A minibinder against a SnoaL-like domain-containing protein

The starting design was a 78-residue minibinder that lay against its target, a SnoaL-like domain-containing protein, mainly through its fourth helix and the loop after it.

Target sequence: MPTMPSRATTEVIHQFNKAFVDHDPDLLIGLVGTDCVMEAIQPAPEGERVEGGGACLAFWQALAEDHATQFEPEQIDIAGDRATIRWRYRFGAGETDYVRGVNLMRVADGVIVEALGYSKTPASEAVPLATTIGA

Starting design: SAIEEFEEKLRENPPGFSQIFVDFVRENGLRFDSIDEVIEYLRENDAPESFVRYVRFELFLFQISSGGFEALLEKARR

Structure prediction before any mutation:
């Protein structure tokens, strides 16, 4: 089978981010590989693993459509067919109503084939966070 | 109260949020259609605002994860 020219990793990642920045789920169509896998941030400790391009696409489209939240990319670092997306995601108007995180992405043949999500932990006075572990 | 118990369980095992939240919903016969409804419930029942913000943050992490908040609710219904 002849190989179609593929989109560069940077083009794929910018279009992916733009879908969430602009709340445009149609930008994700054709961007997700048939065998794409993702690992979510929750639940602890591993995060949920989702397998299949259809499932990944549906999840990401639903997230892009959510106008109650706002994706804010901070930095994109590209190394071959891998990318690191550092981001902020706002979920309210409060001064601390955001999550900072990282997506570790892999692109093959112009489509996303792997996405691994990680985040900073919340600040909370009501529930102790990591202050007693490894101290 | 149910909310005090919920808060105490989370304090004892923060990584267990998913199962602790599911148990809280199931054991109290609660039904929620959105994260906002959870937050409203907590506030109406006088949960401390710092705890309310913590729960909102954790539920949002599920919303931006595969399966999302709906998956947590589905587990609670079983």
């Amino acid at each position: 089978m002849p190989t179609m020219p593929s989109r560069a990793t940077t083009e794929v990642i910018h279009q992916f981010n733009k879908a969430f920045v602009d709340h445009d789920p149609d930008l994700l169509i054709g961007l997700v590989g048939t065998d794409c896998v993702m690992e979510a941030i929750q639940p602890a400790p591993e995060g949920e693993r989702v397998e299949g391009g259809g499932a990944c696409l549906a999840f990401w489209q639903a997230l892009a459509e959510d106008h109650a939240t706002q994706f804010e990319p901070e930095q994109i670092d590209i190394a071959g067919d891998r990318a690191t997306i550092r981001w902020r995601y706002r979920f309210g108007a409060g001064e601390t109503d955001y999550v900072r995180g990282v997506n570790l992405m892999r692109v093959a043949d112009g489509v996303i084939v792997e996405a691994l999500g990680y985040s900073k932990t919340p600040a909370s006075e009501a529930v102790p966070l990591a202050t007693t572990i490894g101290a | 109260s149910a909310i005090e118990e919920f808060e105490e369980k989370l304090r004892e095992n923060p990584p267990g949020f998913s199962q602790i939240f599911v148990d809280f919903v199931r054991e109290n016969g609660l039904r929620f259609d959105s994260i906002d409804e959870v937050i409203e419930y907590l506030r109406e029942n006088d949960a401390p605002e710092s705890f309310v913000r913590y729960v909102r943050f954790e539920l949002f992490l599920f919303q931006i994860s595969s399966g999302g908040f709906e998956a947590l609710l589905e587990k609670a219904r079983r």

The binder's Phe57, Phe60, Leu61 and Ile64 covered a largely hydrophobic patch that included the target's Ile41, Trp87, Tyr89, Phe91 and Val99. The binder's Arg56 formed a salt bridge with target Asp97, and its Ser65 hydrogen-bonded to a target loop. Every structure here, and every gain, loss or lack of effect, was a computational estimate rather than a measurement. Each mutant was built on the running best, initially the starting design, and compared with it.

The first mutant changed binder glutamate 7 to lysine and leucine 61 to tyrosine. Glu7 had no steady contact, while Leu61 rested on the target's Ile41, Gln42 and Val99. By the model, the mutant was less likely to bind, and it had no reliable pose. Tyrosine may have been too bulky there, though the lysine could also have contributed.

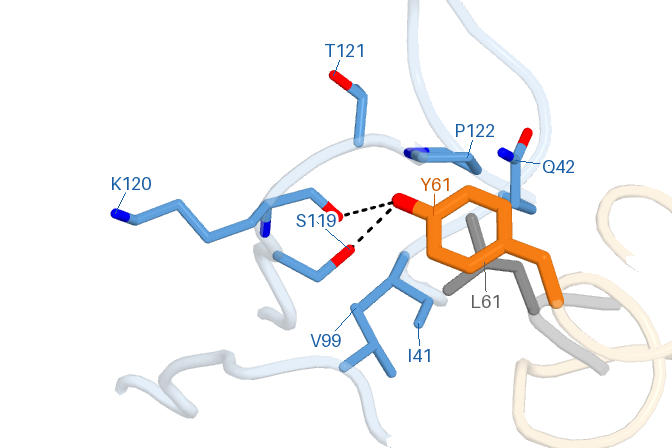
Binder leucine 61 to tyrosine near target Ile41, Gln42 and Val99, with the old side chain gray, the new one orange and target residues blue. Each close-up shows one of several predicted models, with close polar atoms joined by dashes; the text goes by what most predictions agree on, which may be fewer bonds.

Phenylalanine 57 to tryptophan enlarged a ring lying against the target's Phe91, Val99, Thr121 and Pro122. The mutation was predicted to be neutral and was not kept. Tryptophan met the same partners, so its extra surface apparently added little.

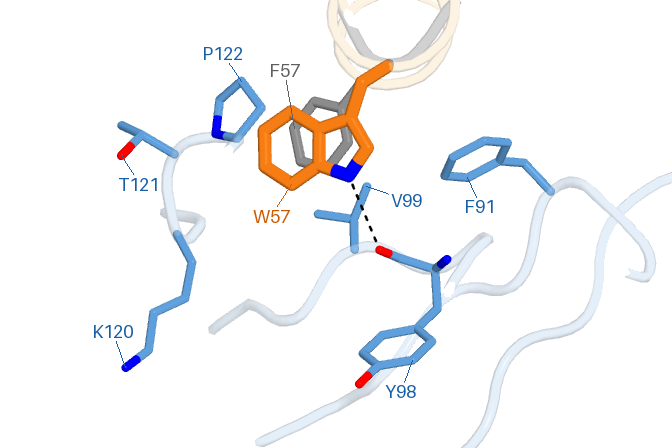
Phenylalanine 57 to tryptophan beside target Phe91, Val99 and Pro122.

Glutamate 58 to glycine was paired with serine 66 to methionine. Glu58 had hydrogen-bonded to target Gln42, and Ser66 had touched target Val50. Predicted binding was about unchanged, and neither was retained. Glycine made no steady contact, while methionine reached the target's Pro43 and Glu48. Either both changes mattered little or they offset each other.

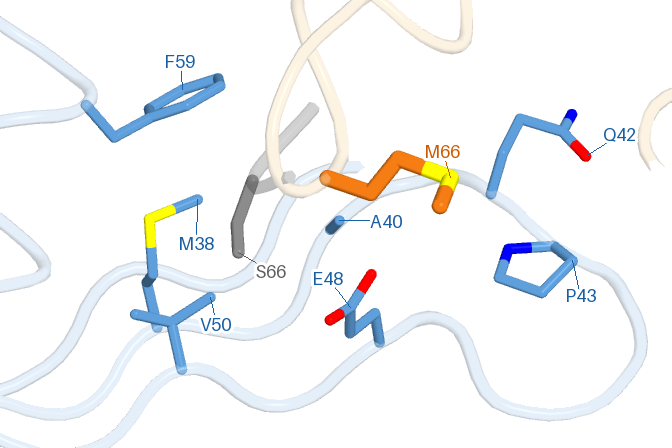
Serine 66 to methionine near target Pro43, Glu48 and Val50.

Proline 15 to alanine came with glutamine 63 to tryptophan. Pro15 only grazed target Ala44, as Gln63 did target Phe59, Leu63 and Asp66. The pair was predicted to be neutral and was left behind. Tryptophan settled against the target's Leu63 and hydrogen-bonded to Asp66, so new contacts did not guarantee a gain.

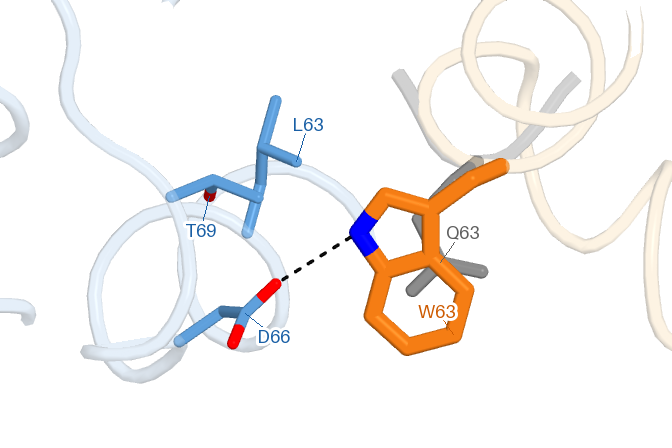
Glutamine 63 to tryptophan with target Leu63, Asp66 and Thr69.

Serine 65 to histidine replaced a residue that touched target Ala40 and hydrogen-bonded to the backbone of Ile41 and Gln42. This mutation was predicted to be deleterious, and the model could not place the binder with confidence. A small hydroxyl can approach a backbone closely, where an imidazole ring probably could not fit.

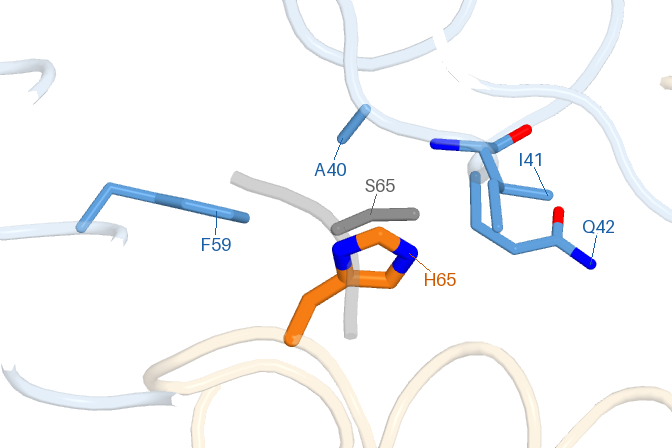
Serine 65 to histidine beside target Ala40, Ile41 and Gln42.

Serine 65 to glutamine altered the same backbone-binding residue, together with phenylalanine 62 to leucine, which removed a ring from the target's Gln42 and Pro43. The mutant was less likely to bind, by the model, and lacked a dependable pose. This fitted a need for a small residue at 65, although losing the ring might also have hurt.

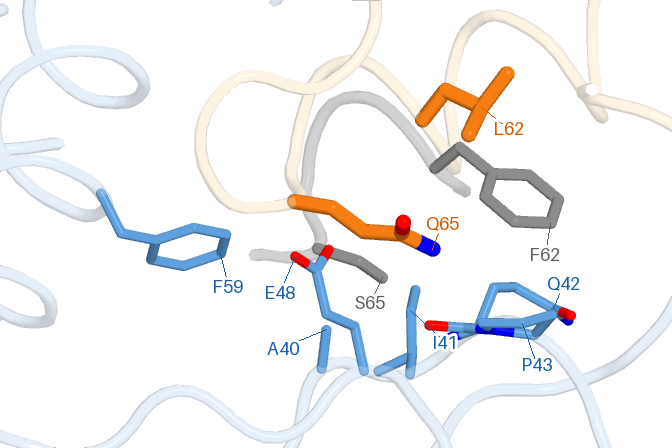
Serine 65 to glutamine and phenylalanine 62 to leucine near target Ile41, Gln42 and Pro43.

Next came glutamate 4 to alanine and glutamine 63 to tyrosine. Glu4 had no steady partner, and Gln63 only brushed the target around Leu63 and Asp66. The mutant was predicted to bind far more tightly and became the running best. Tyr63 leaned on target Leu63 and hydrogen-bonded to Asp66, while Ala4 made no steady contact. Tyrosine was the likelier cause, offering a greasy ring and a hydroxyl for the carboxylate, but it was not tested alone. The contacts did not explain why tryptophan, with similar partners, had brought no gain.

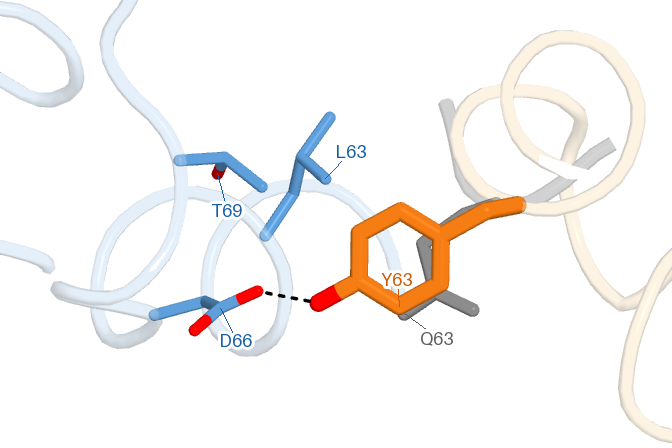
Glutamine 63 to tyrosine with target Leu63, Asp66 and Thr69.

Phenylalanine 57 to isoleucine replaced a ring that now touched the target's Val99, Lys120, Thr121 and Pro122. It was predicted to be beneficial and was carried forward. Ile57 sat against target Phe91 and Pro122, and the binder's Arg53 gained hydrogen bonds to target Thr96 and a salt bridge to Asp97. A more compact side chain may have let the helix seat better than either aromatic had.

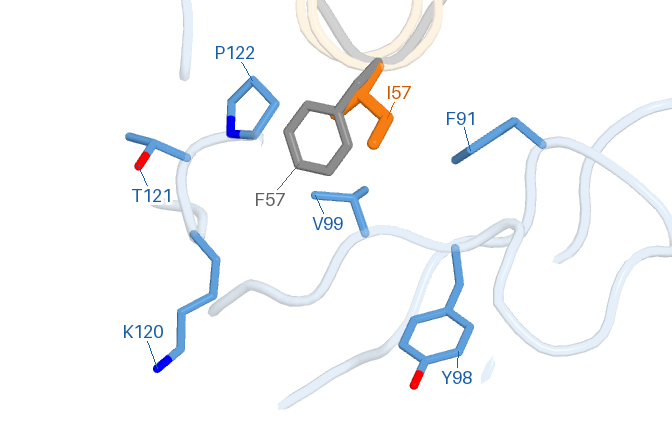
Phenylalanine 57 to isoleucine among target Phe91, Val99 and Pro122.

Arginine 56 to tryptophan was combined with tyrosine 63 to serine. Arg56 had lain against target Phe91 and hydrogen-bonded to its backbone, and Tyr63 had engaged target Leu63 and Asp66. The model predicted much weaker binding. Tryptophan still touched Phe91 but lost the hydrogen bond, and serine hardly reached the target. Either loss could have been responsible.

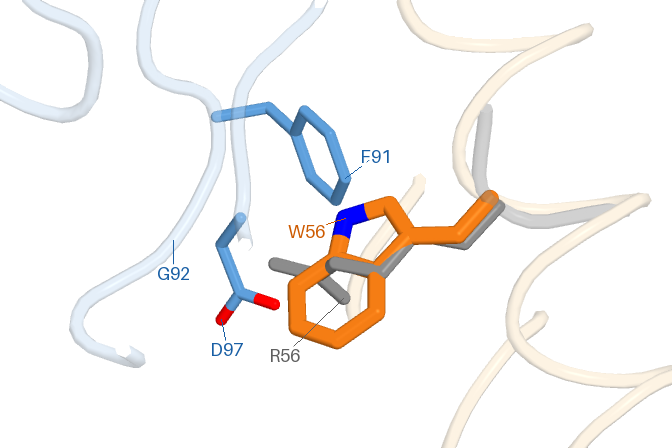
Arginine 56 to tryptophan near target Phe91, Gly92 and Asp97.

Glutamate 58 to glutamine removed the charge from a residue that hydrogen-bonded to target Gln42 and touched Pro122. The predicted effect was neutral, and glutamate stayed. Glutamine kept only the Pro122 contact, suggesting, as the glycine mutant had, that this hydrogen bond was dispensable.

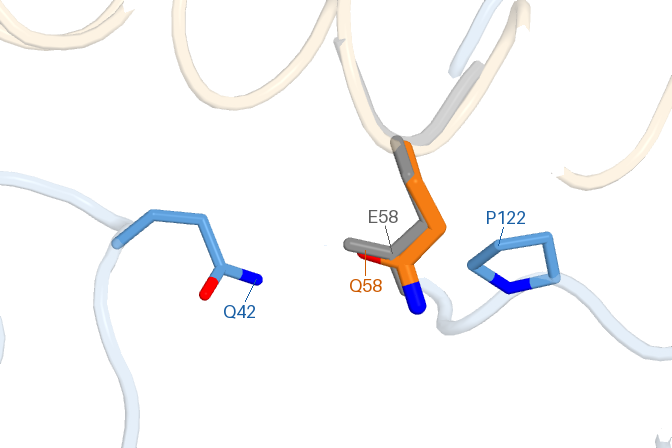
Glutamate 58 to glutamine with target Gln42 and Pro122.

Glutamate 7 to leucine and proline 14 to isoleucine lay outside the main interface, where Glu7 skimmed target Ala126 and Pro14 had no steady contact. The mutant was predicted to bind more weakly. Leu7 reached the target's Val127 and Pro128, while Ile14 found no partner. The contacts did not account for the decline, though removing proline may have loosened the binder's loop.

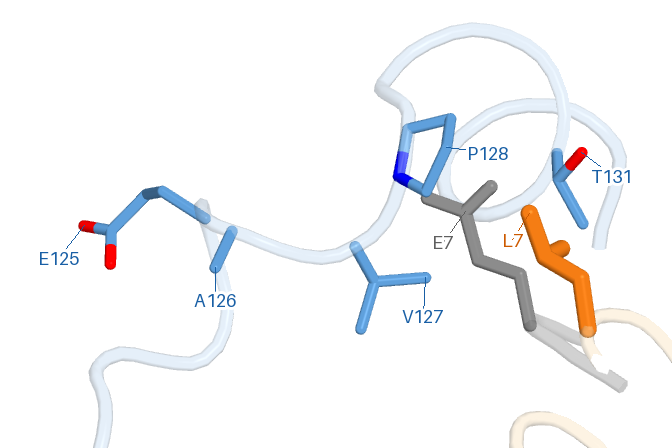
Glutamate 7 to leucine near target Ala126, Val127 and Pro128.

Another mutant took tyrosine 54 to glutamine and isoleucine 57 to phenylalanine. Both old residues touched target Pro122, and Ile57 also met Phe91. The combination was predicted to be strongly deleterious. Gln54 stayed on Pro122, Phe57 regained its earlier partners, and binder Arg53 lost its bond to the backbone of target Thr96. Undoing the isoleucine probably explained part of the drop, and losing the tyrosine ring may have added to it.

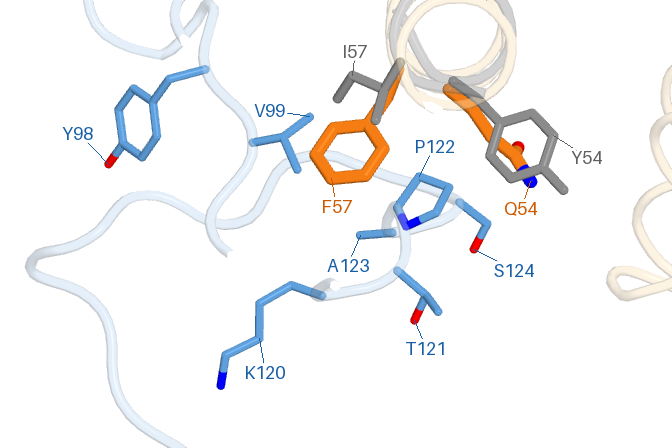
Isoleucine 57 to phenylalanine and tyrosine 54 to glutamine around target Val99, Thr121 and Pro122.

Serine 18 to phenylalanine accompanied phenylalanine 60 to methionine. Ser18 had grazed target Pro43, whereas Phe60 nestled among target Thr69, Tyr89, Phe91 and Val99. By the model, this mutant was far less likely to bind. Phe18 made no steady contact, and Met60 kept the same neighbors. A flexible chain may have filled this aromatic site less well than a flat ring, or Phe18 may have disturbed the binder's fold.

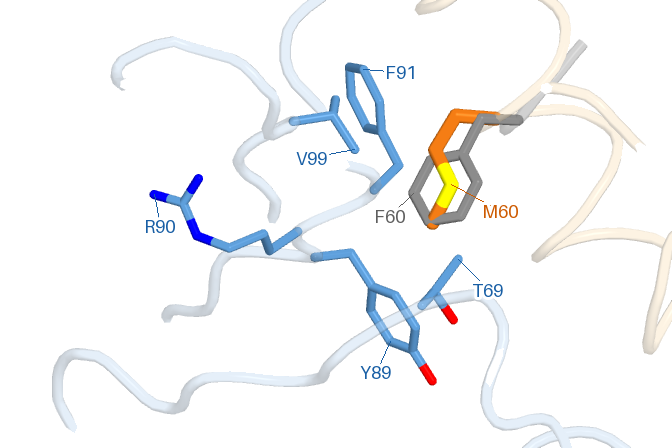
Phenylalanine 60 to methionine among target Thr69, Tyr89, Phe91 and Val99.

Serine 66 to glycine trimmed a loop residue that now rested on target Phe59. It was predicted to be neutral and was not adopted at this point. Glycine scarcely touched Phe59, implying that the contact was worth little.

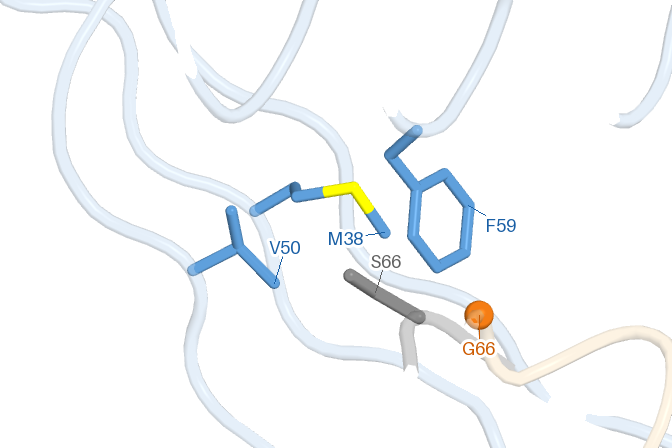
Serine 66 to glycine near target Met38, Val50 and Phe59.

Glutamate 7 to tyrosine and phenylalanine 60 to tyrosine were made together, the former at a glancing contact with target Ala126 and the latter in the site around target Tyr89 and Phe91. Binding was predicted to be much weaker. Tyr7 spread over the target's Val127, Pro128 and Leu129, but Tyr60 lost Tyr89 and Val99, and binder Arg53 lost its polar contacts. The hydroxyl at 60 may have been hard to bury, although neither mutation was isolated.

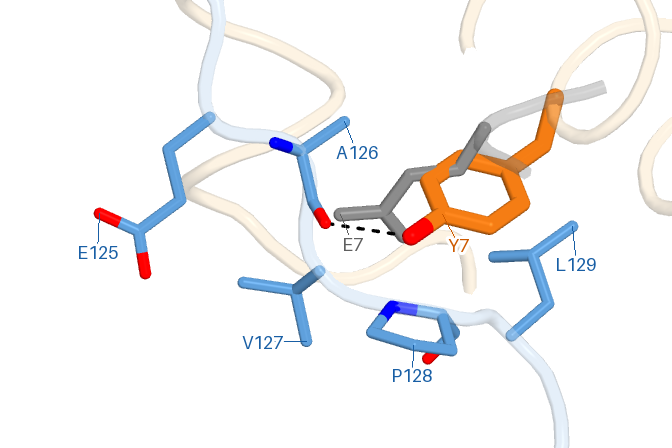
Glutamate 7 to tyrosine alongside target Val127, Pro128 and Leu129.

Proline 14 to alanine and phenylalanine 51 to arginine changed residues with no steady target contact. The pair was predicted to be deleterious. Neither replacement found a partner, but binder Glu58 lost its bond to target Gln42, and binder Ile64 parted from target Trp87. An indirect effect on the binder's shape was plausible.

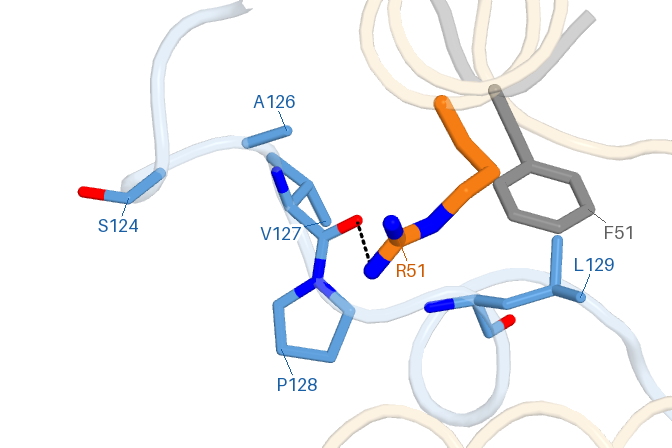
Phenylalanine 51 to arginine near target Ala126, Val127 and Pro128.

Leucine 61 to serine was tried with serine 66 to glycine, at positions touching target Val99 and Phe59 respectively. The mutant was predicted to bind more tightly and became the running best. Ser61 kept Val99 and hydrogen-bonded to target Gln42. Binder Tyr63 gained target Ala68 and Thr69, and binder Ile64 gained Val99, although Arg53 lost its polar contacts. Since the glycine alone had been neutral, Ser61 probably drove the gain, perhaps by letting the helix settle closer.

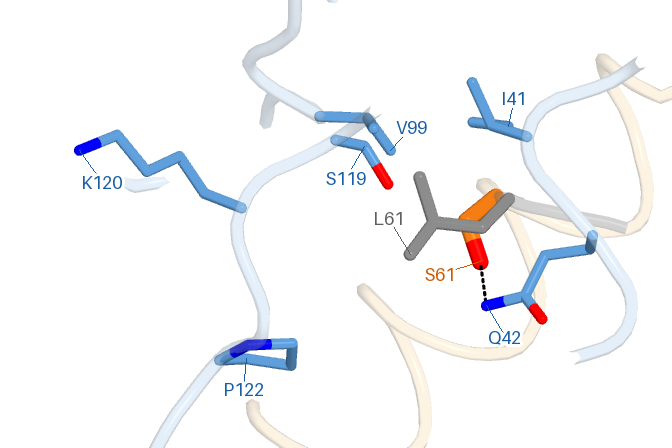
Leucine 61 to serine beside target Ile41, Gln42 and Val99.

Alanine 71 to lysine lengthened a residue in the binder's fifth helix that had no steady contact. The mutation was predicted to be beneficial and joined the running best. Lys71 formed a salt bridge with target Glu48, which likely added attraction at the rim without crowding the core.

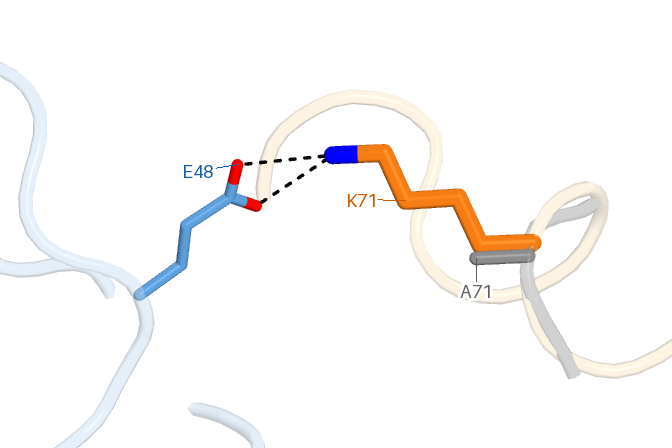
Alanine 71 to lysine with target Glu48.

Isoleucine 64 to arginine came with lysine 71 to arginine. Ile64 was enclosed by the target's Ile41, Leu63, Thr69, Trp87, Tyr89 and Val99, and Lys71 paired with target Glu48. The mutant was far less likely to bind, by the model, and no convincing pose emerged. Burying a charge at 64 was the probable cause, since the swap at 71 preserved its charge, but the two were not separated.

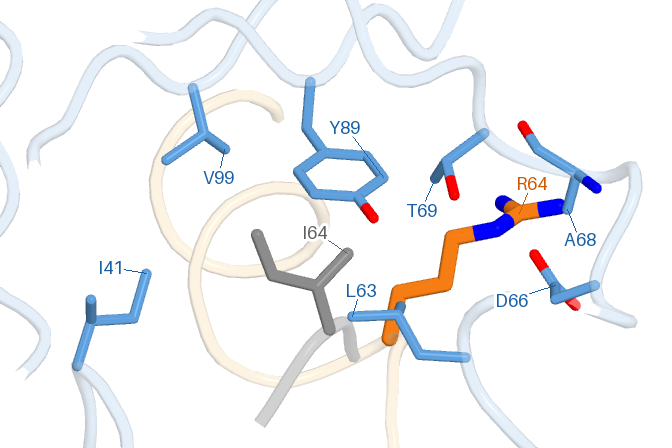
Isoleucine 64 to arginine, overlaid on the earlier design's pose, among target Ile41, Leu63, Tyr89 and Val99.

The best design overall carried Ala4, Ile57, Ser61, Tyr63, Gly66 and Lys71. It was predicted to bind far more tightly than the starting design, with a confidently modelled interface.

Final design: SAIAEFEEKLRENPPGFSQIFVDFVRENGLRFDSIDEVIEYLRENDAPESFVRYVRIELFSFYISGGGFEKLLEKARR

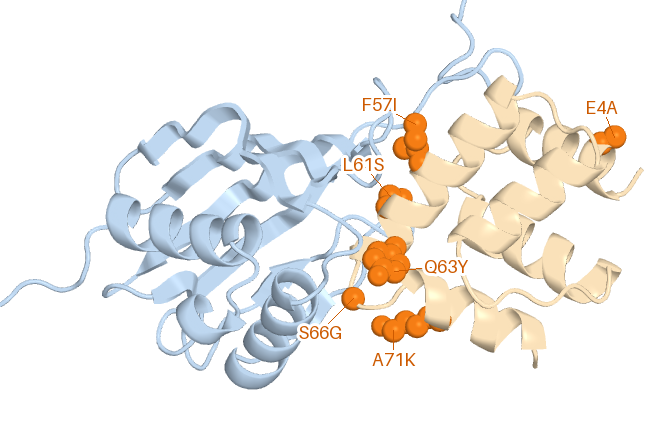
The final complex, with the target pale blue, the binder pale orange and side chains that differ from the start as orange spheres.

The predictions favored a hydrophobic core on the binder's fourth helix: Ile64 in the pocket lined by target Ile41, Trp87 and Tyr89, Phe60 against target Thr69 and Phe91, and isoleucine rather than an aromatic at 57, by target Pro122. Along the target's loop at Gln42 they favored small hydroxyl side chains at binder positions 61 and 65. At the rim they favored Tyr63 toward target Asp66 and Lys71 toward target Glu48. The binder's Tyr54, Arg56 and Phe62 also stayed in contact and seemed worth keeping, though none was changed alone, while positions 58 and 66 appeared tolerant.

The predictions argued against bulk at binder positions 61 and 65, charge at 64, and methionine or tyrosine at 60. Mutants that added hydrophobic contacts from position 7 or replaced Pro14 also fared worse. Apart from the histidine at 65, these warnings rested on paired mutations and were correspondingly less certain.